Designing a minibinder against an MJ1316 domain

The target, MJ1316 RNA cyclic group end recognition domain-containing protein from Euryarchaeota (possibly one domain of it): MRKSRALILRMYHDPGYRFADVGICYINRGAPGDLSCIGGDRILRLDRYYIEIASEKGTTPIPYHRVIRICYRGEVVWERGNPGKSGSCSP

The starting design, an 86-residue minibinder: QSFEELLKELKENPNIVRVLRKIKERKEKNGEDVDAIVHFARKLREASKIKSEKERKKAMKQILRFLIAFEPDFEPDLRKLIKELN

In silico complex, binder last:
């Protein structure tokens, strides 16, 4: 299981987290900086290999391997390949 | 259940089988993880069991569209499959 999925699932199931306060940033070609961020309130389903989110045209999958940063209440709690957690919770 | 066993249950859709096998073979050649393509094959096998033709095609088209996010190099192949299901 990818570390990003494991953390998101923990945040989803653990009553100590408010899932709406989770932020997910992922690679998105064409967006500013090729990066998009969404809140947990946009997540419809956690599939085994992708996050399904609401979009203008229905639903969109975000593969877990494209997730580069996970945030909680505006603070980076996990970042792919960055032990310093230097990114931000907005694009 | 093995990938080839899943493909046997999809043989009513031979072009889907051909594209799924093509994707898996490329990933194996590149030393890449194949677990996701097996997962999508399983999703397609489950969708193929839907009795309503309309709902079956809708489910299968959505699975193929989602697979594009994992395999952008195969988008032309996958969109052709989606069109064939219309």
């Amino acid at each position: 299981m990818r570390k990003s999925r494991a953390l998101i699932l923990r945040m989803y199931h653990d009553p100590g987290y408010r899932f709406a306060d989770v932020g997910i940033c992922y690679i998105n070609r064409g967006a500013p900086g090729d990066l998009s961020c969404i809140g947990g309130d946009r997540i419809l389903r956690l599939d085994r290999y992708y996050i399904e989110i609401a979009s203008e045209k229905g639903t969109t999958p975000i593969p877990y391997h494209r997730v580069i940063r996970i945030c909680y209440r505006g603070e980076v709690v996990w970042e792919r390949g960055n032990p310093g957690k230097s990114g931000s919770c907005s694009p | 259940q093995s990938f080839e066993e899943l493909l046997k249950e999809l043989k009513e859709n031979p072009n889907i089988v051909r594209v799924l096998r093509k994707i898996k073979e490329r990933k194996e050649k590149n030393g890449e993880d194949v677990d996701a393509i097996v997962h999508f094959a399983r999703k397609l096998r489950e969708a193929s069991k839907i009795k309503s033709e309309k709902e079956r095609k809708k489910a299968m088209k959505q699975i193929l569209r989602f697979l594009i996010a994992f395999e952008p190099d195969f988008e032309p192949d996958l969109r052709k499959l989606i069109k064939e299901l219309n």

The site on the target comprised strand residues R45, Y50, E52, T59, T60, P61 and P63, loop residues D47, R48 and Y49, and helical residues H65 and R66. It offered tyrosine and proline rings for packing, with charged groups among them. All structures here were predicted, and every verdict on binding came from computation on those models, not from measurement.

At the start, the binder's third helix laid D35, A36 and H39 against target Y49, and F40 against target Y50. Binder H39 also hydrogen-bonded to target D47, while binder K43 formed a salt bridge with D47 close to the like-charged R45. On the binder's fourth helix, F66 rested on target Y50, E52 and P61, A69 met P63 and made a backbone hydrogen bond to R66, and F70 lay against Y49, Y50, P63 and H65. Every mutation was made in the binder, and each design was compared with the template, meaning the best design up to that point.

1. With Q to Y at position 62 and A to Q at position 69, the predicted association deteriorated sharply. Binder Q62 had only grazed target E52 and T59, while A69 had sat against P63 with a backbone hydrogen bond to R66. The variant could not be placed reliably on the target, so there were no new contacts to explain the loss or assign it to either mutation. The starting design remained the template.

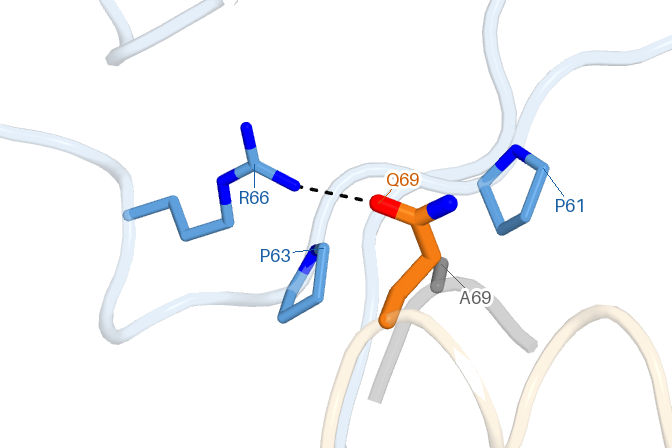
A to Q at binder position 69, with the old side chain in gray, the new one in orange, and target P61, P63 and R66 in blue. In every panel, a dashed line is a polar contact in that particular model; a bond that most other predictions lack is treated as absent in the text.

2. The design with A to M at position 36 and P to K at position 72 was predicted to bind about as tightly as the template. Binder M36 leaned on target Y49 as the alanine had, and K72, in a loop that had made no lasting contact, just brushed target R66. Binder D35 lost its packing against Y49. The longer side chains apparently found little new to hold, and neither was kept.

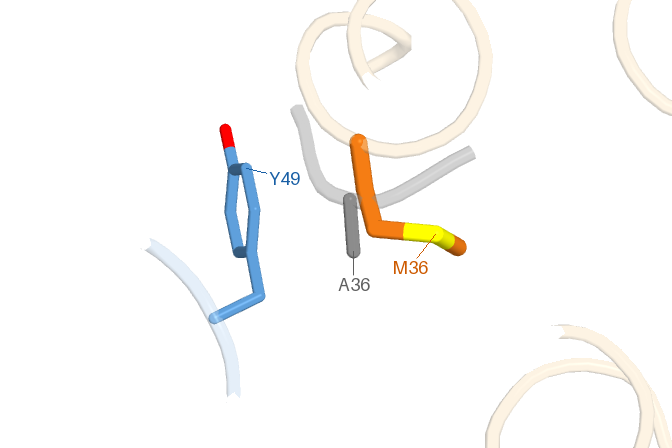
A to M at binder position 36, beside target Y49.

3. Predicted affinity for Q to Y at position 62 with F to I at position 66 was greatly improved. Where the glutamine had hardly reached the target, binder Y62 hydrogen-bonded to E52 and T59 and rested on P61. Tyrosine suits such a patch, offering a ring to the proline and a hydroxyl to polar neighbours. Binder I66 kept target Y50 and P61 but gave up E52, perhaps leaving room for the tyrosine. Elsewhere, binder A36 and A69 gained backbone hydrogen bonds to target Y49 and H65 respectively, and F40 reached Y49, while the packing of D35 on Y49, A69 on P63 and F70 on Y50 disappeared. Since Y62 had also been in design 1, its value seemed to depend on the accompanying mutation. This design became the template.

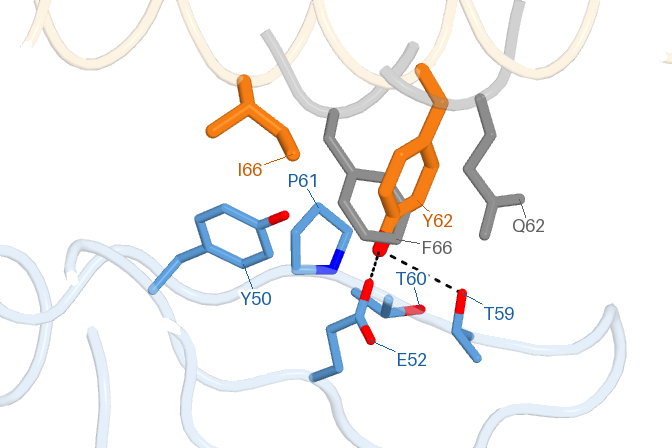
F to I at binder position 66 and Q to Y at position 62, with target Y50, E52, T59, T60 and P61.

4. With H to E at position 39 and Y to Q at position 62, the modelled association became far weaker. No dependable bound arrangement emerged. The mutations removed both the tyrosine that had engaged target E52, T59 and P61 and the histidine that had engaged D47 and Y49. A glutamate near D47 would be expected to repel it, but either change could have been responsible, and both were discarded.

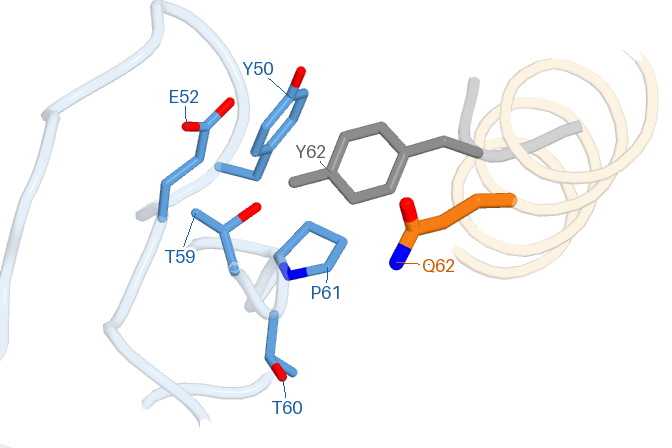
Y to Q at binder position 62, with target Y50, E52, T59, T60 and P61.

5. The design with A to T at position 36 and F to A at position 70 was predicted to bind much more loosely. Its placement on the target was uncertain. In the template, binder A36 had packed and hydrogen-bonded through its backbone at target Y49, and F70 had spanned Y49, P63 and H65. A methyl group could hardly fill the space of that ring, a plausible cause, although the threonine may have contributed. The template stayed.

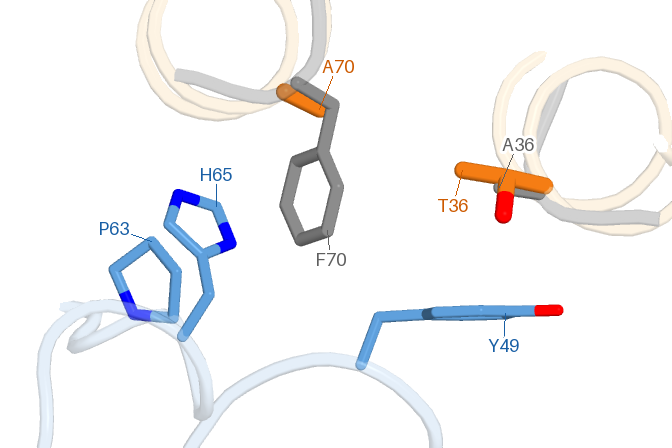
F to A at binder position 70 and A to T at position 36, with the variant laid onto the earlier design's pose beside target Y49, P63 and H65.

6. Predicted affinity for A to E at position 69 with F to I at position 70 was essentially unaltered. Binder E69 kept the backbone hydrogen bond to target H65 and added further hydrogen bonding to it, packing against P63 and a salt bridge with R66. Binder I70, however, only skimmed Y49, P63 and H65, where the phenylalanine had rested firmly. A gain at one position may have offset a loss at the next. Neither mutation was carried forward.

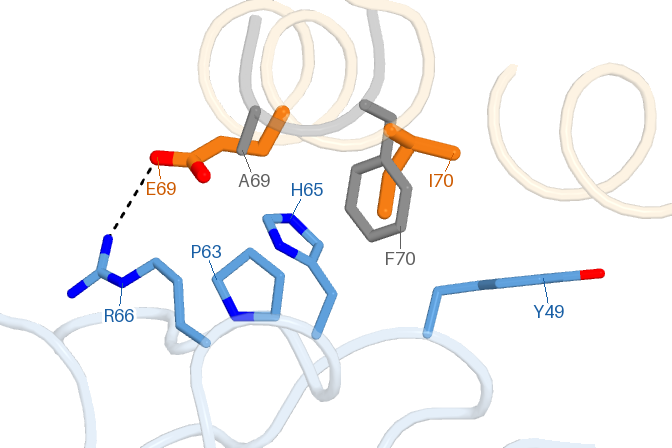
A to E at binder position 69 and F to I at position 70, with target Y49, P63, H65 and R66.

7. With D to E at position 35 and Y to K at position 62, the computed association fell off steeply. Binder E35 formed a salt bridge with target R48, which the aspartate had scarcely reached, and K62 formed one with E52 while hydrogen-bonding to T59. But the ring against target P61 was gone, as was the backbone hydrogen bond from binder A36 to Y49. Exposed charge pairs compete with water, and these probably could not repay the lost packing. The template was unchanged.

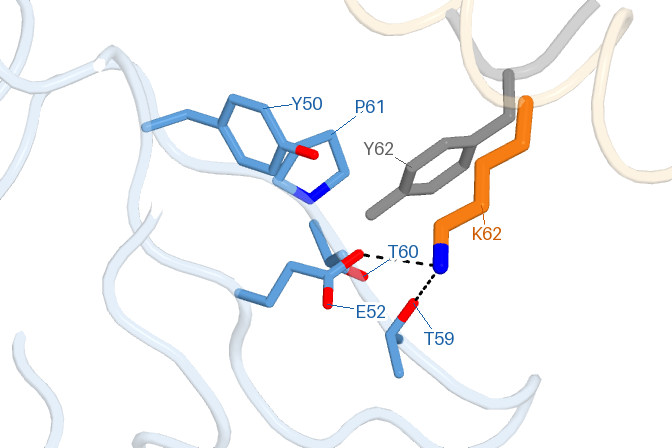
Y to K at binder position 62, with target Y50, E52, T59, T60 and P61.

8. The design with A to P at position 36 and Y to W at position 62 was predicted to bind more loosely. Binder W62 spread over target Y50, E52, T59 and P61 and hydrogen-bonded to the T59 backbone, but lacked the tyrosine's hydrogen bond to E52. Binder P36 still touched target Y49, without the backbone hydrogen bond, and at that same tyrosine D35 gained a hydrogen bond while F40 lost contact. Broader coverage may not have replaced a well-placed hydroxyl, though the proline's share was unknown. The design was set aside.

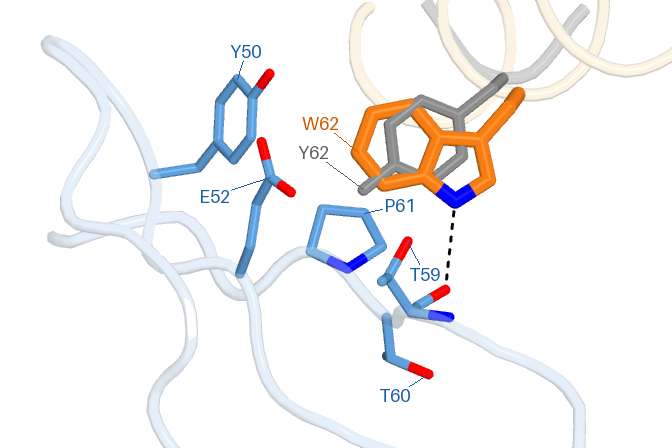
Y to W at binder position 62, with target Y50, E52, T59, T60 and P61.

9. Predicted affinity for A to Y at position 36 with K to E at position 43 was severely compromised. Binder Y36 lay against target Y49, but the backbone hydrogen bond and the F40 contact there were lost. At position 43, the charge reversal relieved the like-charge approach to target R45 but turned the salt bridge with D47 into a meeting of negative charges. This suggested that D47 mattered more than R45, though the bulky Y36 could also have hurt. Neither mutation was kept.

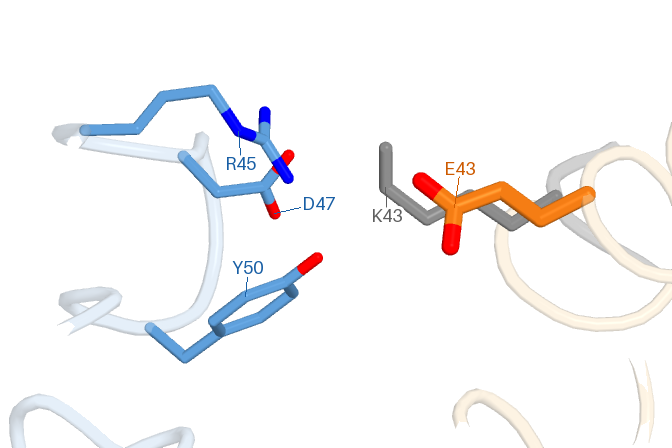
K to E at binder position 43, with target R45, D47 and Y50.

10. With F to L at position 40 and I to L at position 66, the predicted association held roughly steady. Binder L40 kept target Y50 but let go of Y49, and L66 added P63 to the isoleucine's contacts with Y50 and P61. Binder A36 lost its backbone hydrogen bond to Y49. Both positions seemed to tolerate a different hydrophobic shape, but the template was retained.

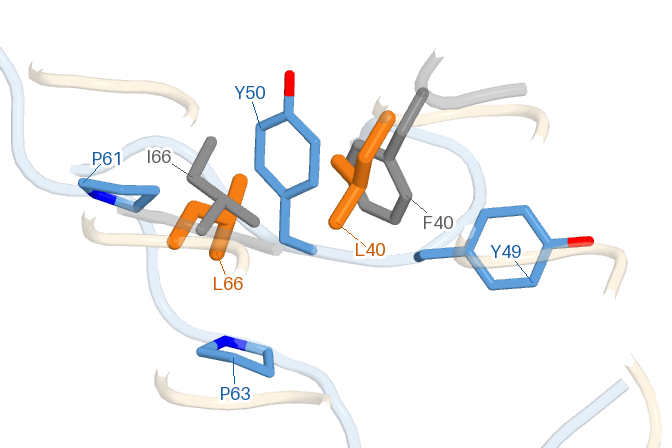
I to L at binder position 66 and F to L at position 40, with target Y49, Y50, P61 and P63.

11. The design with A to P at position 36 and A to M at position 69 was predicted to bind more tightly. Binder M69 traded the backbone hydrogen bond to target H65 for packing against P63 and R66, where a flexible nonpolar chain can follow a proline ring and an arginine's aliphatic stem. As in design 8, binder P36 touched target Y49 without the backbone hydrogen bond, D35 gained a hydrogen bond to Y49, and F40 withdrew from it. The methionine was a plausible source of the gain, but was not tested alone. Both mutations entered the new template.

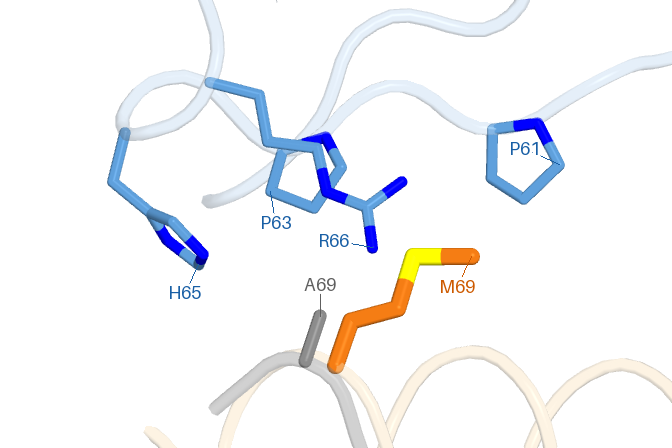
A to M at binder position 69, with target P61, P63, H65 and R66.

12. Predicted affinity for D to S at position 35 with Y to K at position 62 was reduced. In the new template, binder D35 had a salt bridge with target R48 and a hydrogen bond to Y49, whereas S35 made only faint contact with Y49. Binder Y62 had hydrogen-bonded to target E52 and covered P61. The lysine again paired with E52 and hydrogen-bonded to T59, leaving P61 uncovered. Either loss could have mattered, and the template stayed.

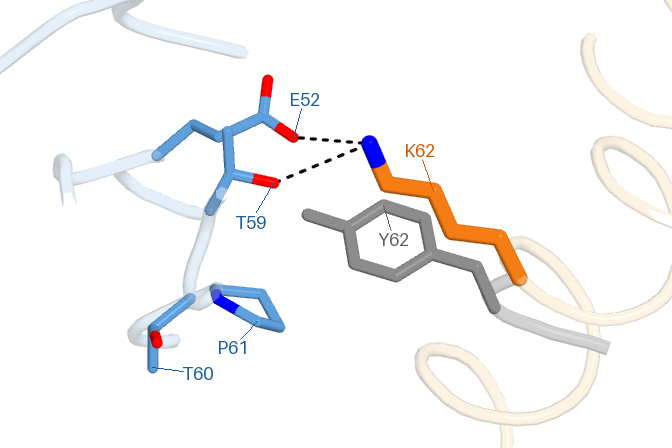
Y to K at binder position 62, with target E52, T59, T60 and P61.

13. With E to N at position 71 and P to K at position 76, the modelled association stayed about the same. These binder positions, in a loop and the fifth helix respectively, had no persistent contact with the target before or after, which probably explained the indifference. Neither mutation was adopted.

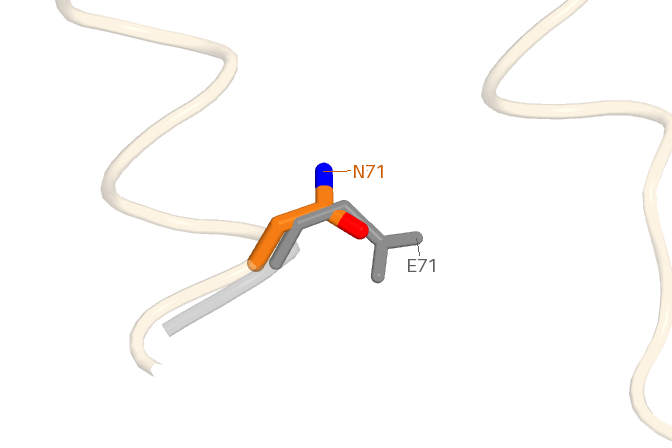
E to N at binder position 71, with no target residue close enough to be drawn.

14. The design with N to D at position 15 and I to L at position 50 was predicted to bind much like the template. Position 15 lay in the binder's second helix and position 50 in one of its loops, and neither the old nor the new side chains engaged the target steadily. The template was again retained.

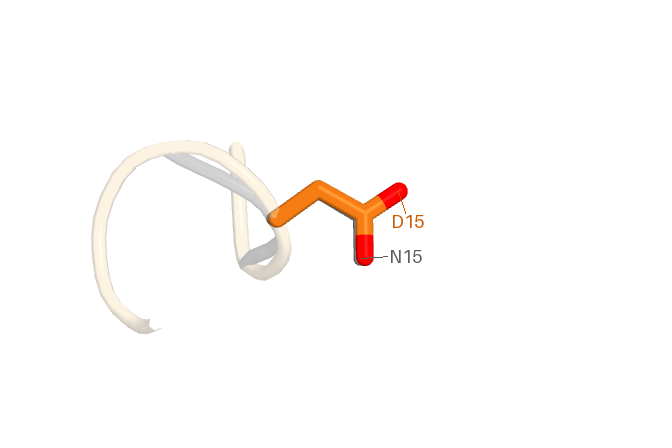
N to D at binder position 15, with no target residue close enough to be drawn.

15. Predicted affinity for P to F at position 36 with Y to F at position 62 was lower. Binder F62 still rested on target P61 but, lacking a hydroxyl, lost the hydrogen bond to E52. Binder F36 lay against target Y49 and regained the backbone hydrogen bond, and F40 returned to Y49, while D35 lost its hydrogen bond there. The result fitted the idea that position 62 needed both ring and hydroxyl, without proving it. Both mutations were dropped.

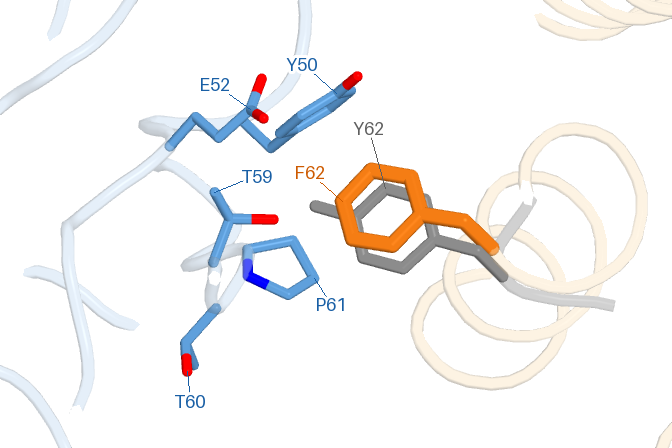
Y to F at binder position 62, with target Y50, E52, T59, T60 and P61.

16. With D to M at position 35 and F to N at position 70, the predicted association weakened drastically. The modelling gave no trustworthy position for the binder. Methionine could not reproduce the aspartate's polar links to target R48 and Y49, and the small, polar asparagine was presumably a poor substitute for the ring against Y49, P63 and H65. The template was left as it was.

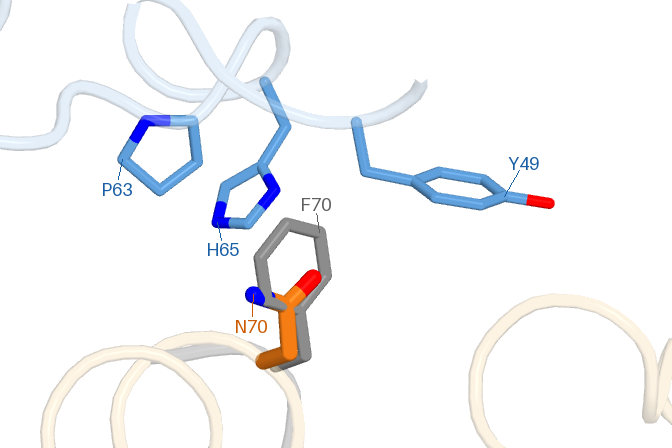
F to N at binder position 70, with the variant laid onto the earlier design's pose beside target Y49, P63 and H65.

The best design overall was design 11, which carried A to P at position 36, Q to Y at position 62, F to I at position 66 and A to M at position 69. It was predicted to bind far better than the start, with a confidently modelled interface.

Its sequence: QSFEELLKELKENPNIVRVLRKIKERKEKNGEDVDPIVHFARKLREASKIKSEKERKKAMKYILRILIMFEPDFEPDLRKLIKELN

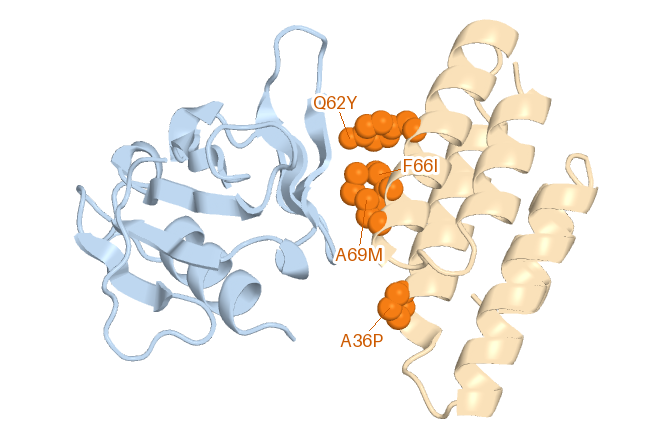
The whole final complex, with the target in pale blue, the binder in pale orange, and the side chains that differ from the start as orange spheres.

The predictions favored a binder that covered the target's rings and complemented the charges around them, although mutations always came in pairs, so each preference remained an inference. On the binder's fourth helix, they favored tyrosine at 62, with its ring on target P61 and its hydroxyl toward E52, and isoleucine or leucine at 66 against Y50 and P61. They favored methionine at 69 against P63 and R66, and phenylalanine at 70 across Y49, P63 and H65. Isoleucine at 70 was tolerated alongside glutamate at 69.

On the binder's third helix, the predictions favored aspartate at 35 for target R48 and Y49, a compact residue such as proline at 36 against Y49 (methionine was tolerated), and phenylalanine or leucine at 40 against Y50. Histidine at 39 and lysine at 43 supplied partners for target D47. The choices to avoid, on this evidence, were acidic side chains facing D47, replacement of the tyrosine at 62, small or polar residues at 70, and possibly aromatic bulk at 36 or glutamine at 69. The mutations tried away from the interface made little predicted difference.